The target was a DUF6898 domain-containing protein from Alphaproteobacteria, and the sequence used may represent a single domain of it.

Target sequence: MATRGDDGVIFEFVSIGAYVKVSAIDPVTGVEASIVGDPLSGEMTLRRTALRKLQFVLDKKKGGRP

Starting minibinder, 79 residues: SPNDRLAALIKREALEYLTEQGLLGVELDVTISAPDNVVIFNFEVPSGRIGTLVVPKPKSAARLRKNIRALAALVRAAQ

The site combined strand residues of the target (Tyr19 and Ser34 to Gly37), the loop residue Asp38, and helical residues from Leu40 to Lys53. The binder's third strand lay along it, with Thr52 and Val54 making backbone hydrogen bonds to the target. All structures and binding effects described here were predicted by a model, and experiments might show otherwise. Each variant was compared with the baseline, the best design up to that point.

## Step 1: Strand 2 and helix 2

The I40L/K66R/A70L/L74P variant, set against the starting baseline, was a weaker predicted binder. Binder Arg66 gained a salt bridge to target Asp38, and Leu70 added a backbone hydrogen bond to target Tyr19. However, binder position 74 gave up its packing against target Val36 and met Tyr19 instead. Proline lacks the amide hydrogen that a helix relies on, so distortion of helix 2 may have outweighed the new contacts.

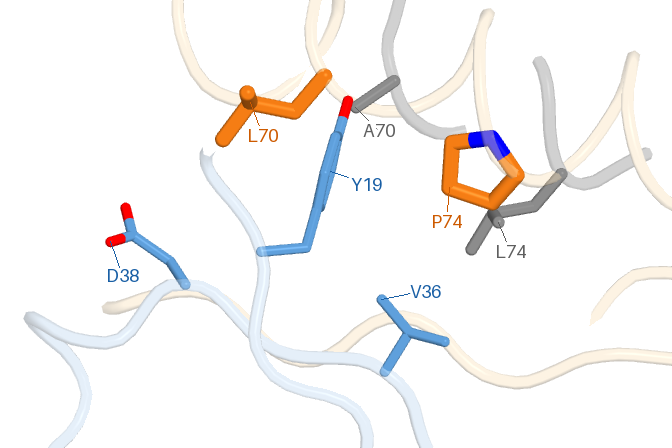
A70L and L74P are shown with target Tyr19, Val36 and Asp38, with old side chains in gray, new ones in orange and target residues in blue. Here and below, any dashes link polar atoms that lie close in one sampled model; the text goes by what most predictions agree on, which may be fewer bonds.

## Step 2: Positions 53 and 55

The modelled interaction made by L53Q/V55L lost much of the baseline's strength. In strand 3, Leu53 had rested against target Tyr19 and Val36, and Val55 against target Asp38. The variant could not be placed reliably, leaving its contacts unknown, but polar glutamine was plausibly a poor match for that hydrophobic patch.

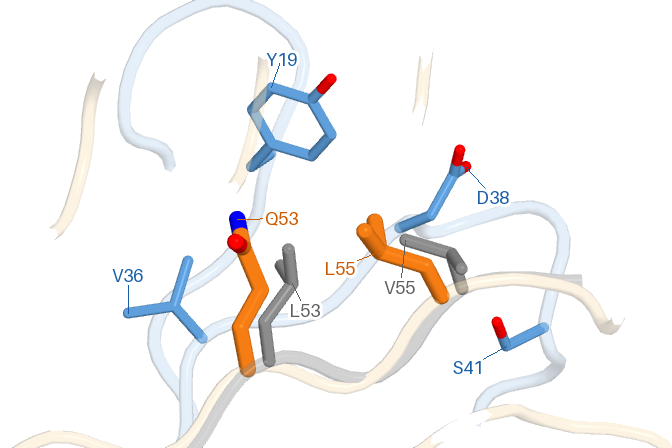
L53Q and V55L are shown with target Tyr19, Val36, Asp38 and Ser41.

## Step 3: Positions 27 and 50

Per the model, binding after E27K/I50D moved upward relative to the baseline. Ile50, in strand 3, had made no lasting contact, whereas Asp50 formed a salt bridge with target Lys53. Binder position 27, in strand 1, engaged the target in neither form. The new charge pair was therefore the likelier cause, although it was not tested alone. Both substitutions were carried forward.

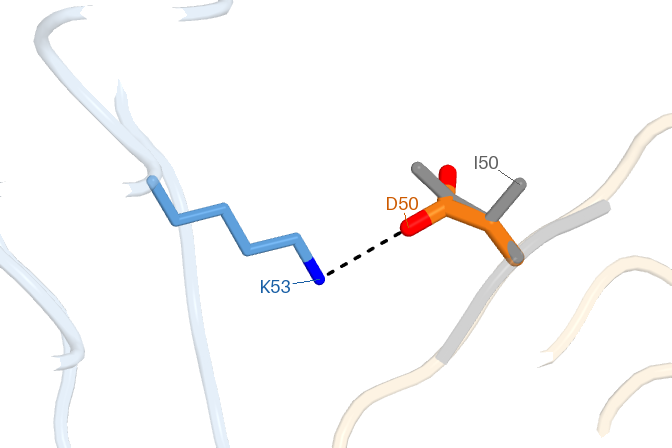
I50D is shown with target Lys53.

## Step 4: Strands 2 and 3

Per the model, V38K/D50Y/T52V/V55H probably lowered affinity by a wide margin, and no dependable complex emerged. Tyr50 removed the charge that had paired with target Lys53, and Val52 lacked the hydroxyl of the threonine that had hydrogen-bonded to the same lysine. Lys38 put a long, charged chain where valine had fitted against target Ser41 and Thr45. Any of the four substitutions could have contributed.

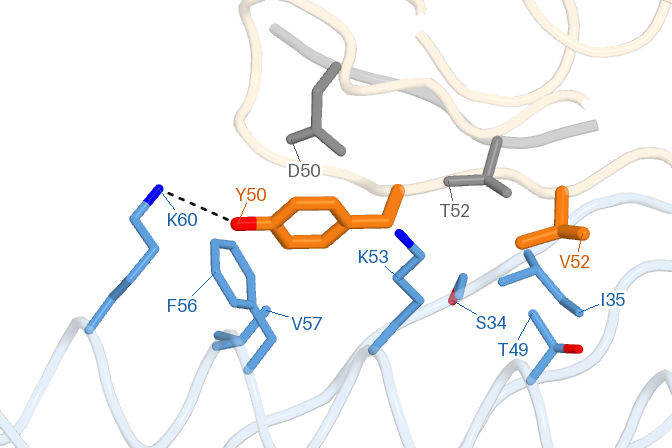
T52V and D50Y are shown with target residues including Ile35, Thr49 and Lys53.

## Step 5: Strand 3 and helix 2

Under G51Q/L53I/P56K/A70Q, predicted affinity fell steeply. Binder Gln51 reached target Val36, and Gln70 hydrogen-bonded to target Tyr19. Yet Ile53 lost that tyrosine and only grazed the valine, while Lys56 kept target Leu40 but lost Asp38. The binder's unchanged Val38, Val55 and Leu74 also shed contacts, suggesting a poorer fit across the interface.

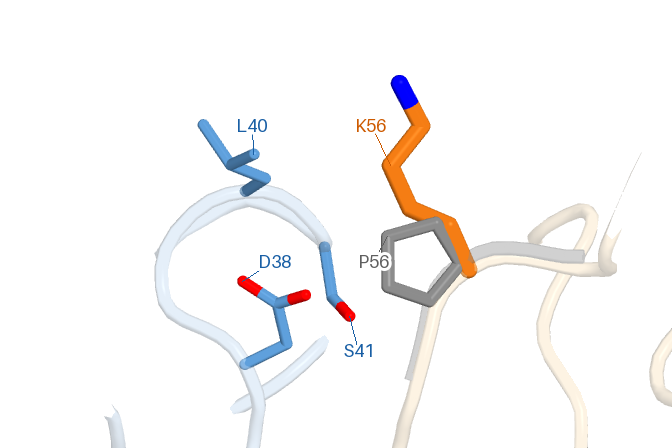
P56K is shown with target Asp38, Leu40 and Ser41.

## Step 6: Positions 50 and 55

The D50E/V55H variant was computed to be a weaker binder than the baseline. Glu50 preserved the salt bridge to target Lys53. Where Val55 had simply leaned on target Asp38, His55 packed against and hydrogen-bonded to both Asp38 and Tyr19. These richer contacts did not explain the decline.

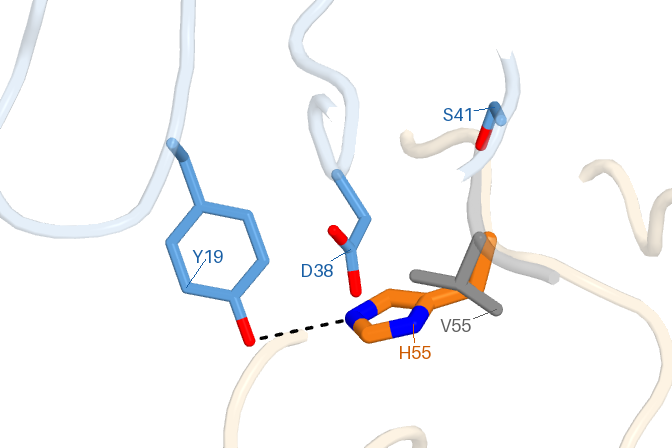
V55H is shown with target Tyr19, Asp38 and Ser41.

## Step 7: Positions 54, 55, 63 and 70

The predicted interaction made by V54I/V55A/R63K/A70K lost strength against the baseline. Ile54 retained the backbone hydrogen bonds to target Val36 and Asp38 but no longer packed against target Leu46, and the small Ala55 only brushed the target. Binder Lys70 still met target Tyr19, and Lys63 stayed out of the interface. Looser packing along strand 3 was a reasonable explanation.

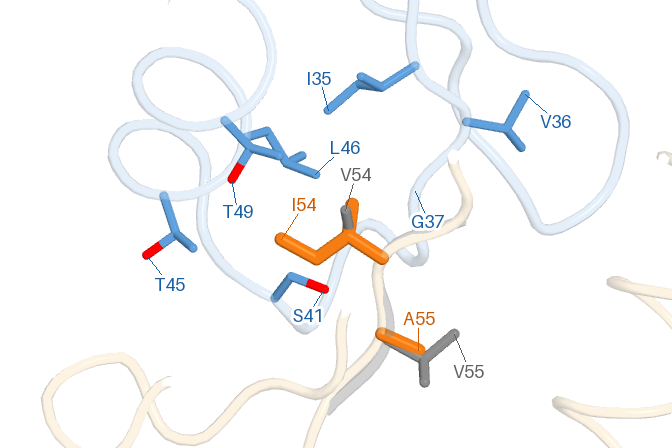
V54I and V55A are shown with target residues including Val36, Ser41, Leu46 and Thr49.

## Step 8: Positions 36 and 56

Per the model, binding after D36E/P56I moved downward. In the binder's loop, Glu36 reproduced aspartate's contacts with target Thr45 and Arg48. Ile56 kept only target Leu40, while binder Val55 lost target Asp38 and binder Val38 lost target Ser41. Proline's rigid ring may have held this end of strand 3 in a shape that seated its neighbours.

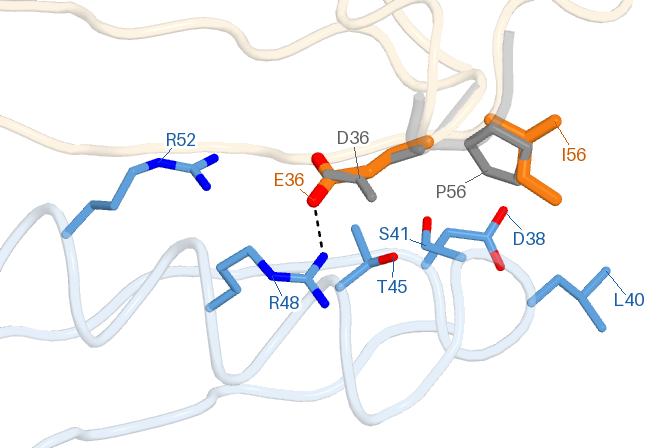
D36E and P56I are shown with target residues including Asp38, Leu40, Thr45 and Arg48.

## Step 9: Positions 52 and 66

The model indicated that T52K/K66Y probably lowered affinity sharply. Lys52 kept the backbone bond to target Val36 but lost threonine's hydrogen bond to target Lys53, lying against that like-charged residue instead. Tyr66, in helix 2, packed against target Tyr19, and the binder shifted on the site. Charge repulsion, the added aromatic bulk or both may have displaced it.

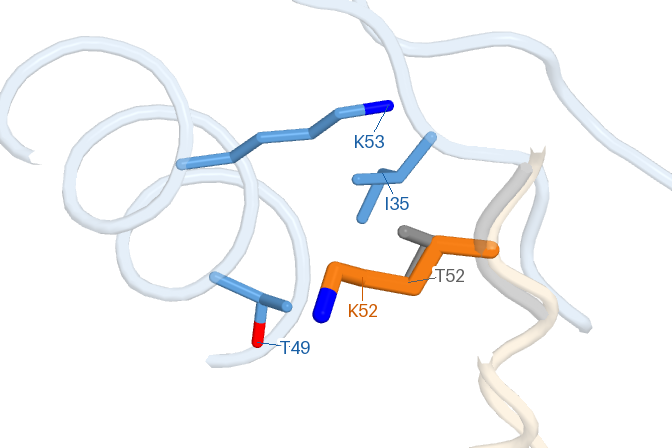
T52K is shown with target Ile35, Thr49 and Lys53.

## Step 10: The loop and strand 3

Under D36H/L53M/V54H/V55H, computed affinity went far down, and the binding geometry became uncertain. His36 removed the acid that had paired with target Arg48. Three consecutive aliphatic residues of the binder were also replaced, and a polar ring at position 54 probably fitted poorly where valine had met target Leu46 and Thr49.

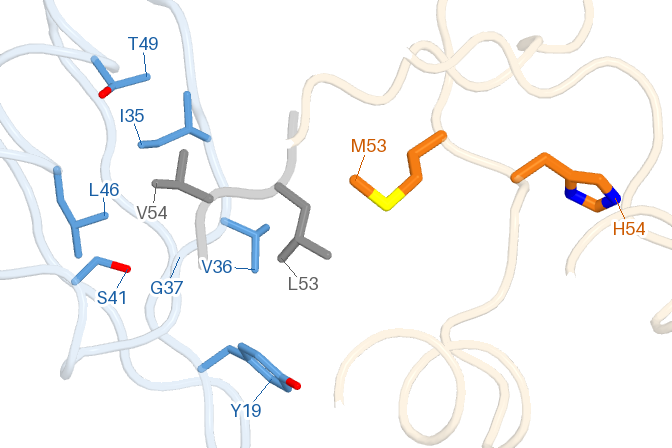
V54H and L53M, laid onto the earlier design's pose, are shown with target residues including Tyr19, Val36, Leu46 and Thr49.

## Step 11: Positions 3, 27, 63 and 64

The N3D/K27E/R63Q/L64R variant, set against the baseline, was a stronger predicted binder. None of these positions, spread over helix 1, strand 1 and helix 2, held a persistent target contact before or after, so the contacts offered no explanation. An effect on the binder's own fold or surface charge was possible. All four substitutions entered the baseline, restoring the original Glu27 while keeping Asp50.

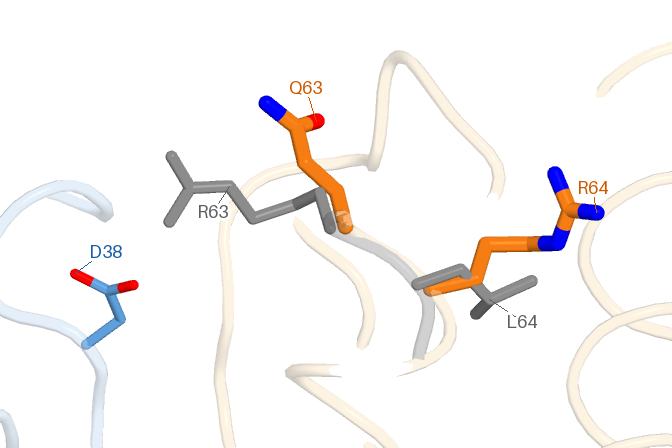
R63Q and L64R are shown with target Asp38.

## Step 12: Positions 36 and 52

The modelled interaction made by D36H/T52N was much weaker than that of the new baseline. His36 stayed against target Thr45 but lost the salt bridge to Arg48. Asn52 retained threonine's contacts, and binder Val54 gained a backbone hydrogen bond to target Ser41. The missing charge pair was the most visible cost, although asparagine also suits a strand less well than threonine.

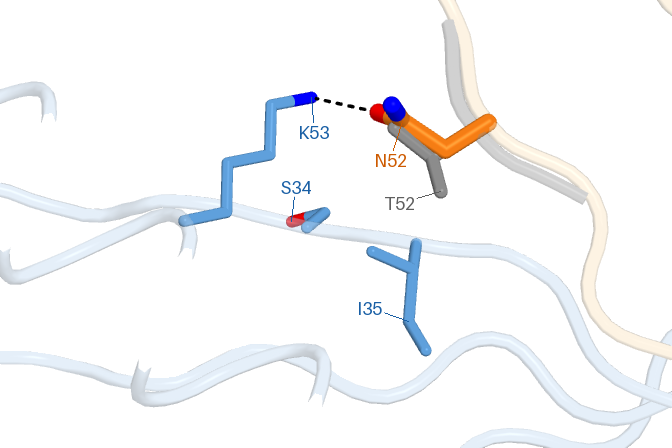
T52N is shown with target Ser34, Ile35 and Lys53.

## Step 13: Positions 53, 54, 56 and 70

Per the model, binding after L53W/V54N/P56L/A70R moved far downward, with no trustworthy placement of the binder. Tryptophan and arginine added bulk at two positions that had faced target Tyr19, while Asn54 made the partner of target Leu46 polar. Crowding and lost hydrophobic packing were both plausible causes.

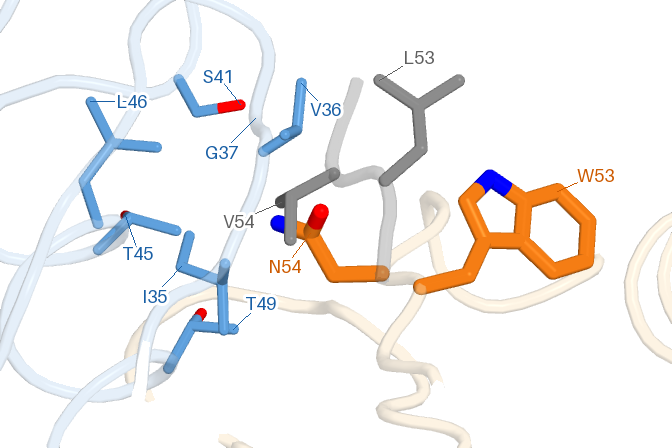
V54N and L53W are shown with target residues including Ile35, Val36, Leu46 and Thr49.

## Step 14: Positions 38 and 74

According to the model, V38S/L74P probably lowered affinity. Ser38 scarcely reached target Ser41 and Thr45, which valine had covered. Pro74 lost target Val36, and binder Leu53 parted from target Tyr19. As in step 1, a proline in helix 2 accompanied a decline, but its effect was not isolated.

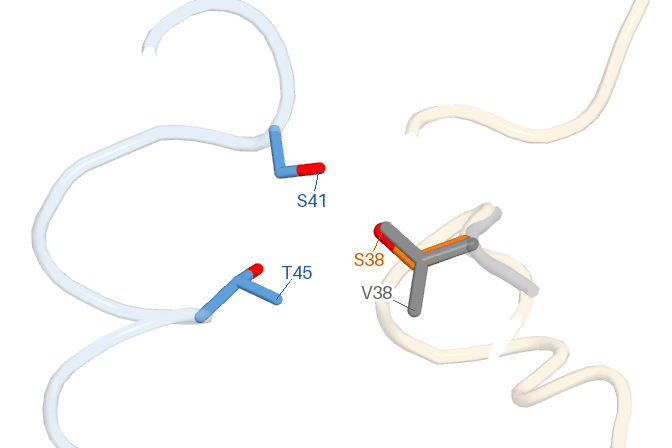
V38S is shown with target Ser41 and Thr45.

## Step 15: Positions 17 and 50

Under Y17F/D50E, predicted affinity held about steady, and the baseline was retained. Position 17, in helix 1, lay outside the interface, and Glu50 maintained the salt bridge to target Lys53. Either acid thus appeared adequate, which pointed to V55H as the likelier liability in step 6.

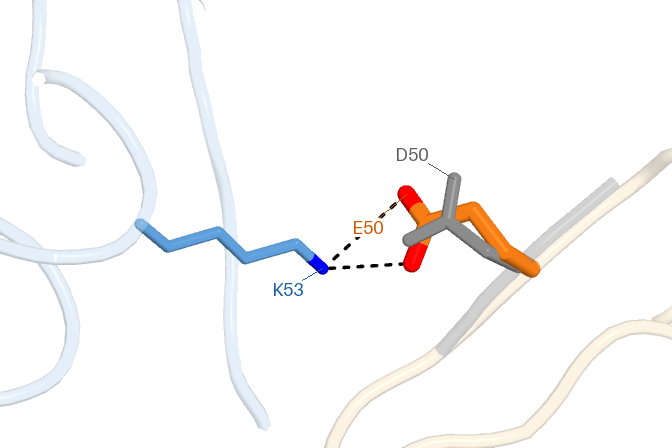
D50E is shown with target Lys53.

## Step 16: Positions 36, 38, 52 and 55

The D36T/V38Q/T52Y/V55H variant was predicted to be a far weaker binder than the baseline, and its contacts could not be assigned. Thr36 had no charge to offer target Arg48, and three compact, β-branched interface residues gave way to larger ones. Binder Tyr52, for example, may have been too large for threonine's place beside target Ile35 and Lys53.

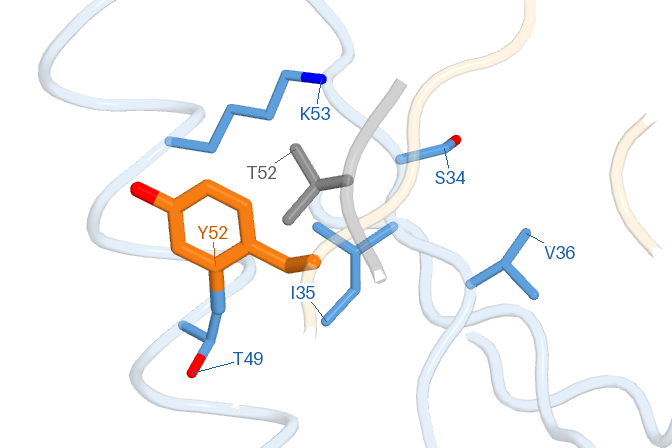
T52Y is shown with target residues including Ile35, Val36 and Lys53.

## Step 17: Positions 51, 52, 53 and 55

The computed interaction made by G51Q/T52E/L53N/V55Q lost a great deal of strength, and no convincing bound arrangement was found. Glu52 might in principle have paired with target Lys53. However, polar amides replaced the binder residues that had packed against target Tyr19, Val36 and Asp38, probably leaving strand 3 with too little hydrophobic surface.

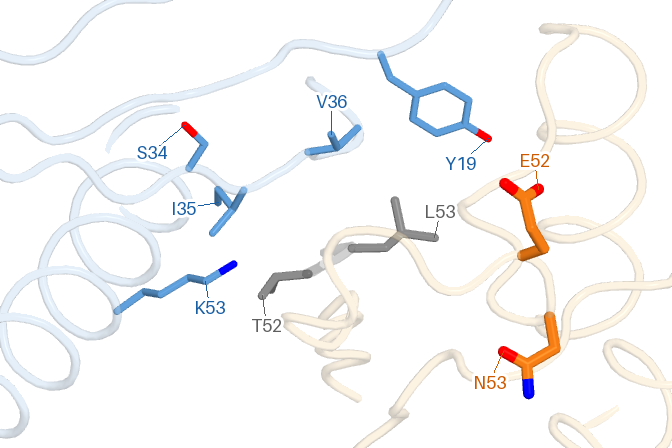
T52E and L53N, laid onto the earlier design's pose, are shown with target residues including Tyr19, Ile35, Val36 and Lys53.

## Step 18: Positions 50, 52, 53 and 74

Per the model, binding after D50G/T52M/L53Y/L74F dropped far below the baseline. Gly50 lost the salt bridge to target Lys53, and Met52 lost the hydrogen bond to it. Binder Tyr53 and Phe74 both lay against target Tyr19 and Val36, but binder Val54 separated from target Thr49. Aromatic packing apparently could not compensate for these losses.

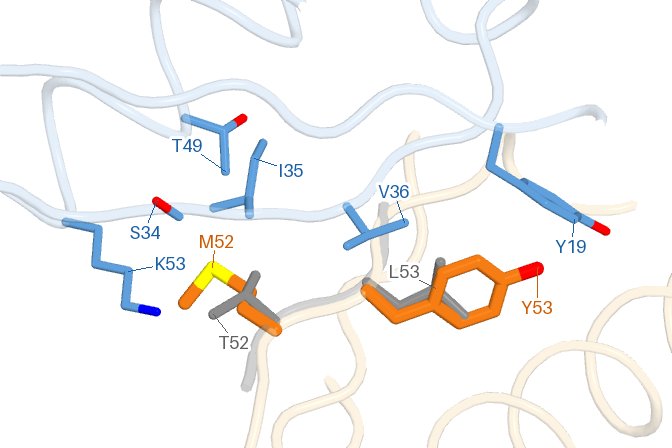
T52M and L53Y are shown with target residues including Tyr19, Val36, Thr49 and Lys53.

## What the target wants from a binder

The best design was the step 11 variant, which differed from the start by N3D/I50D/R63Q/L64R. It was predicted to bind far better than the start, and its interface was modelled with confidence.

Final sequence: SPDDRLAALIKREALEYLTEQGLLGVELDVTISAPDNVVIFNFEVPSGRDGTLVVPKPKSAAQRRKNIRALAALVRAAQ

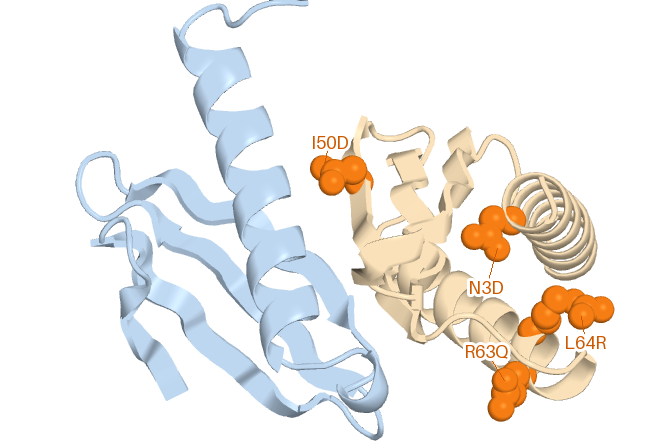
The final complex is shown with the target in pale blue, the binder in pale orange and the side chains that differ from the start as orange spheres.

The predictions favored a binder strand paired with the backbone of target Val36 and Asp38 and carrying compact side chains. Along it, binder Thr52 packed against target Ile35 and hydrogen-bonded to target Lys53. Binder Leu53 supplied hydrophobic surface for target Tyr19 and Val36, as did binder Val54 for target Leu46 and Thr49. Binder Val55 and Pro56 together covered target Asp38 and Leu40. Nonpolar support came from binder Val38, Ala70 and Leu74.

The predictions also favored two acids on the binder, one at position 36 facing target Arg48 and one at position 50 facing target Lys53, where aspartate and glutamate appeared comparable. They disfavored variants that removed either acid, put bulky or more polar residues at binder positions 52 to 55, replaced Val38 or Pro56, or introduced proline into helix 2. Because substitutions were always made in groups, these preferences remained inferences, and additional contacts alone were no assurance of stronger predicted binding.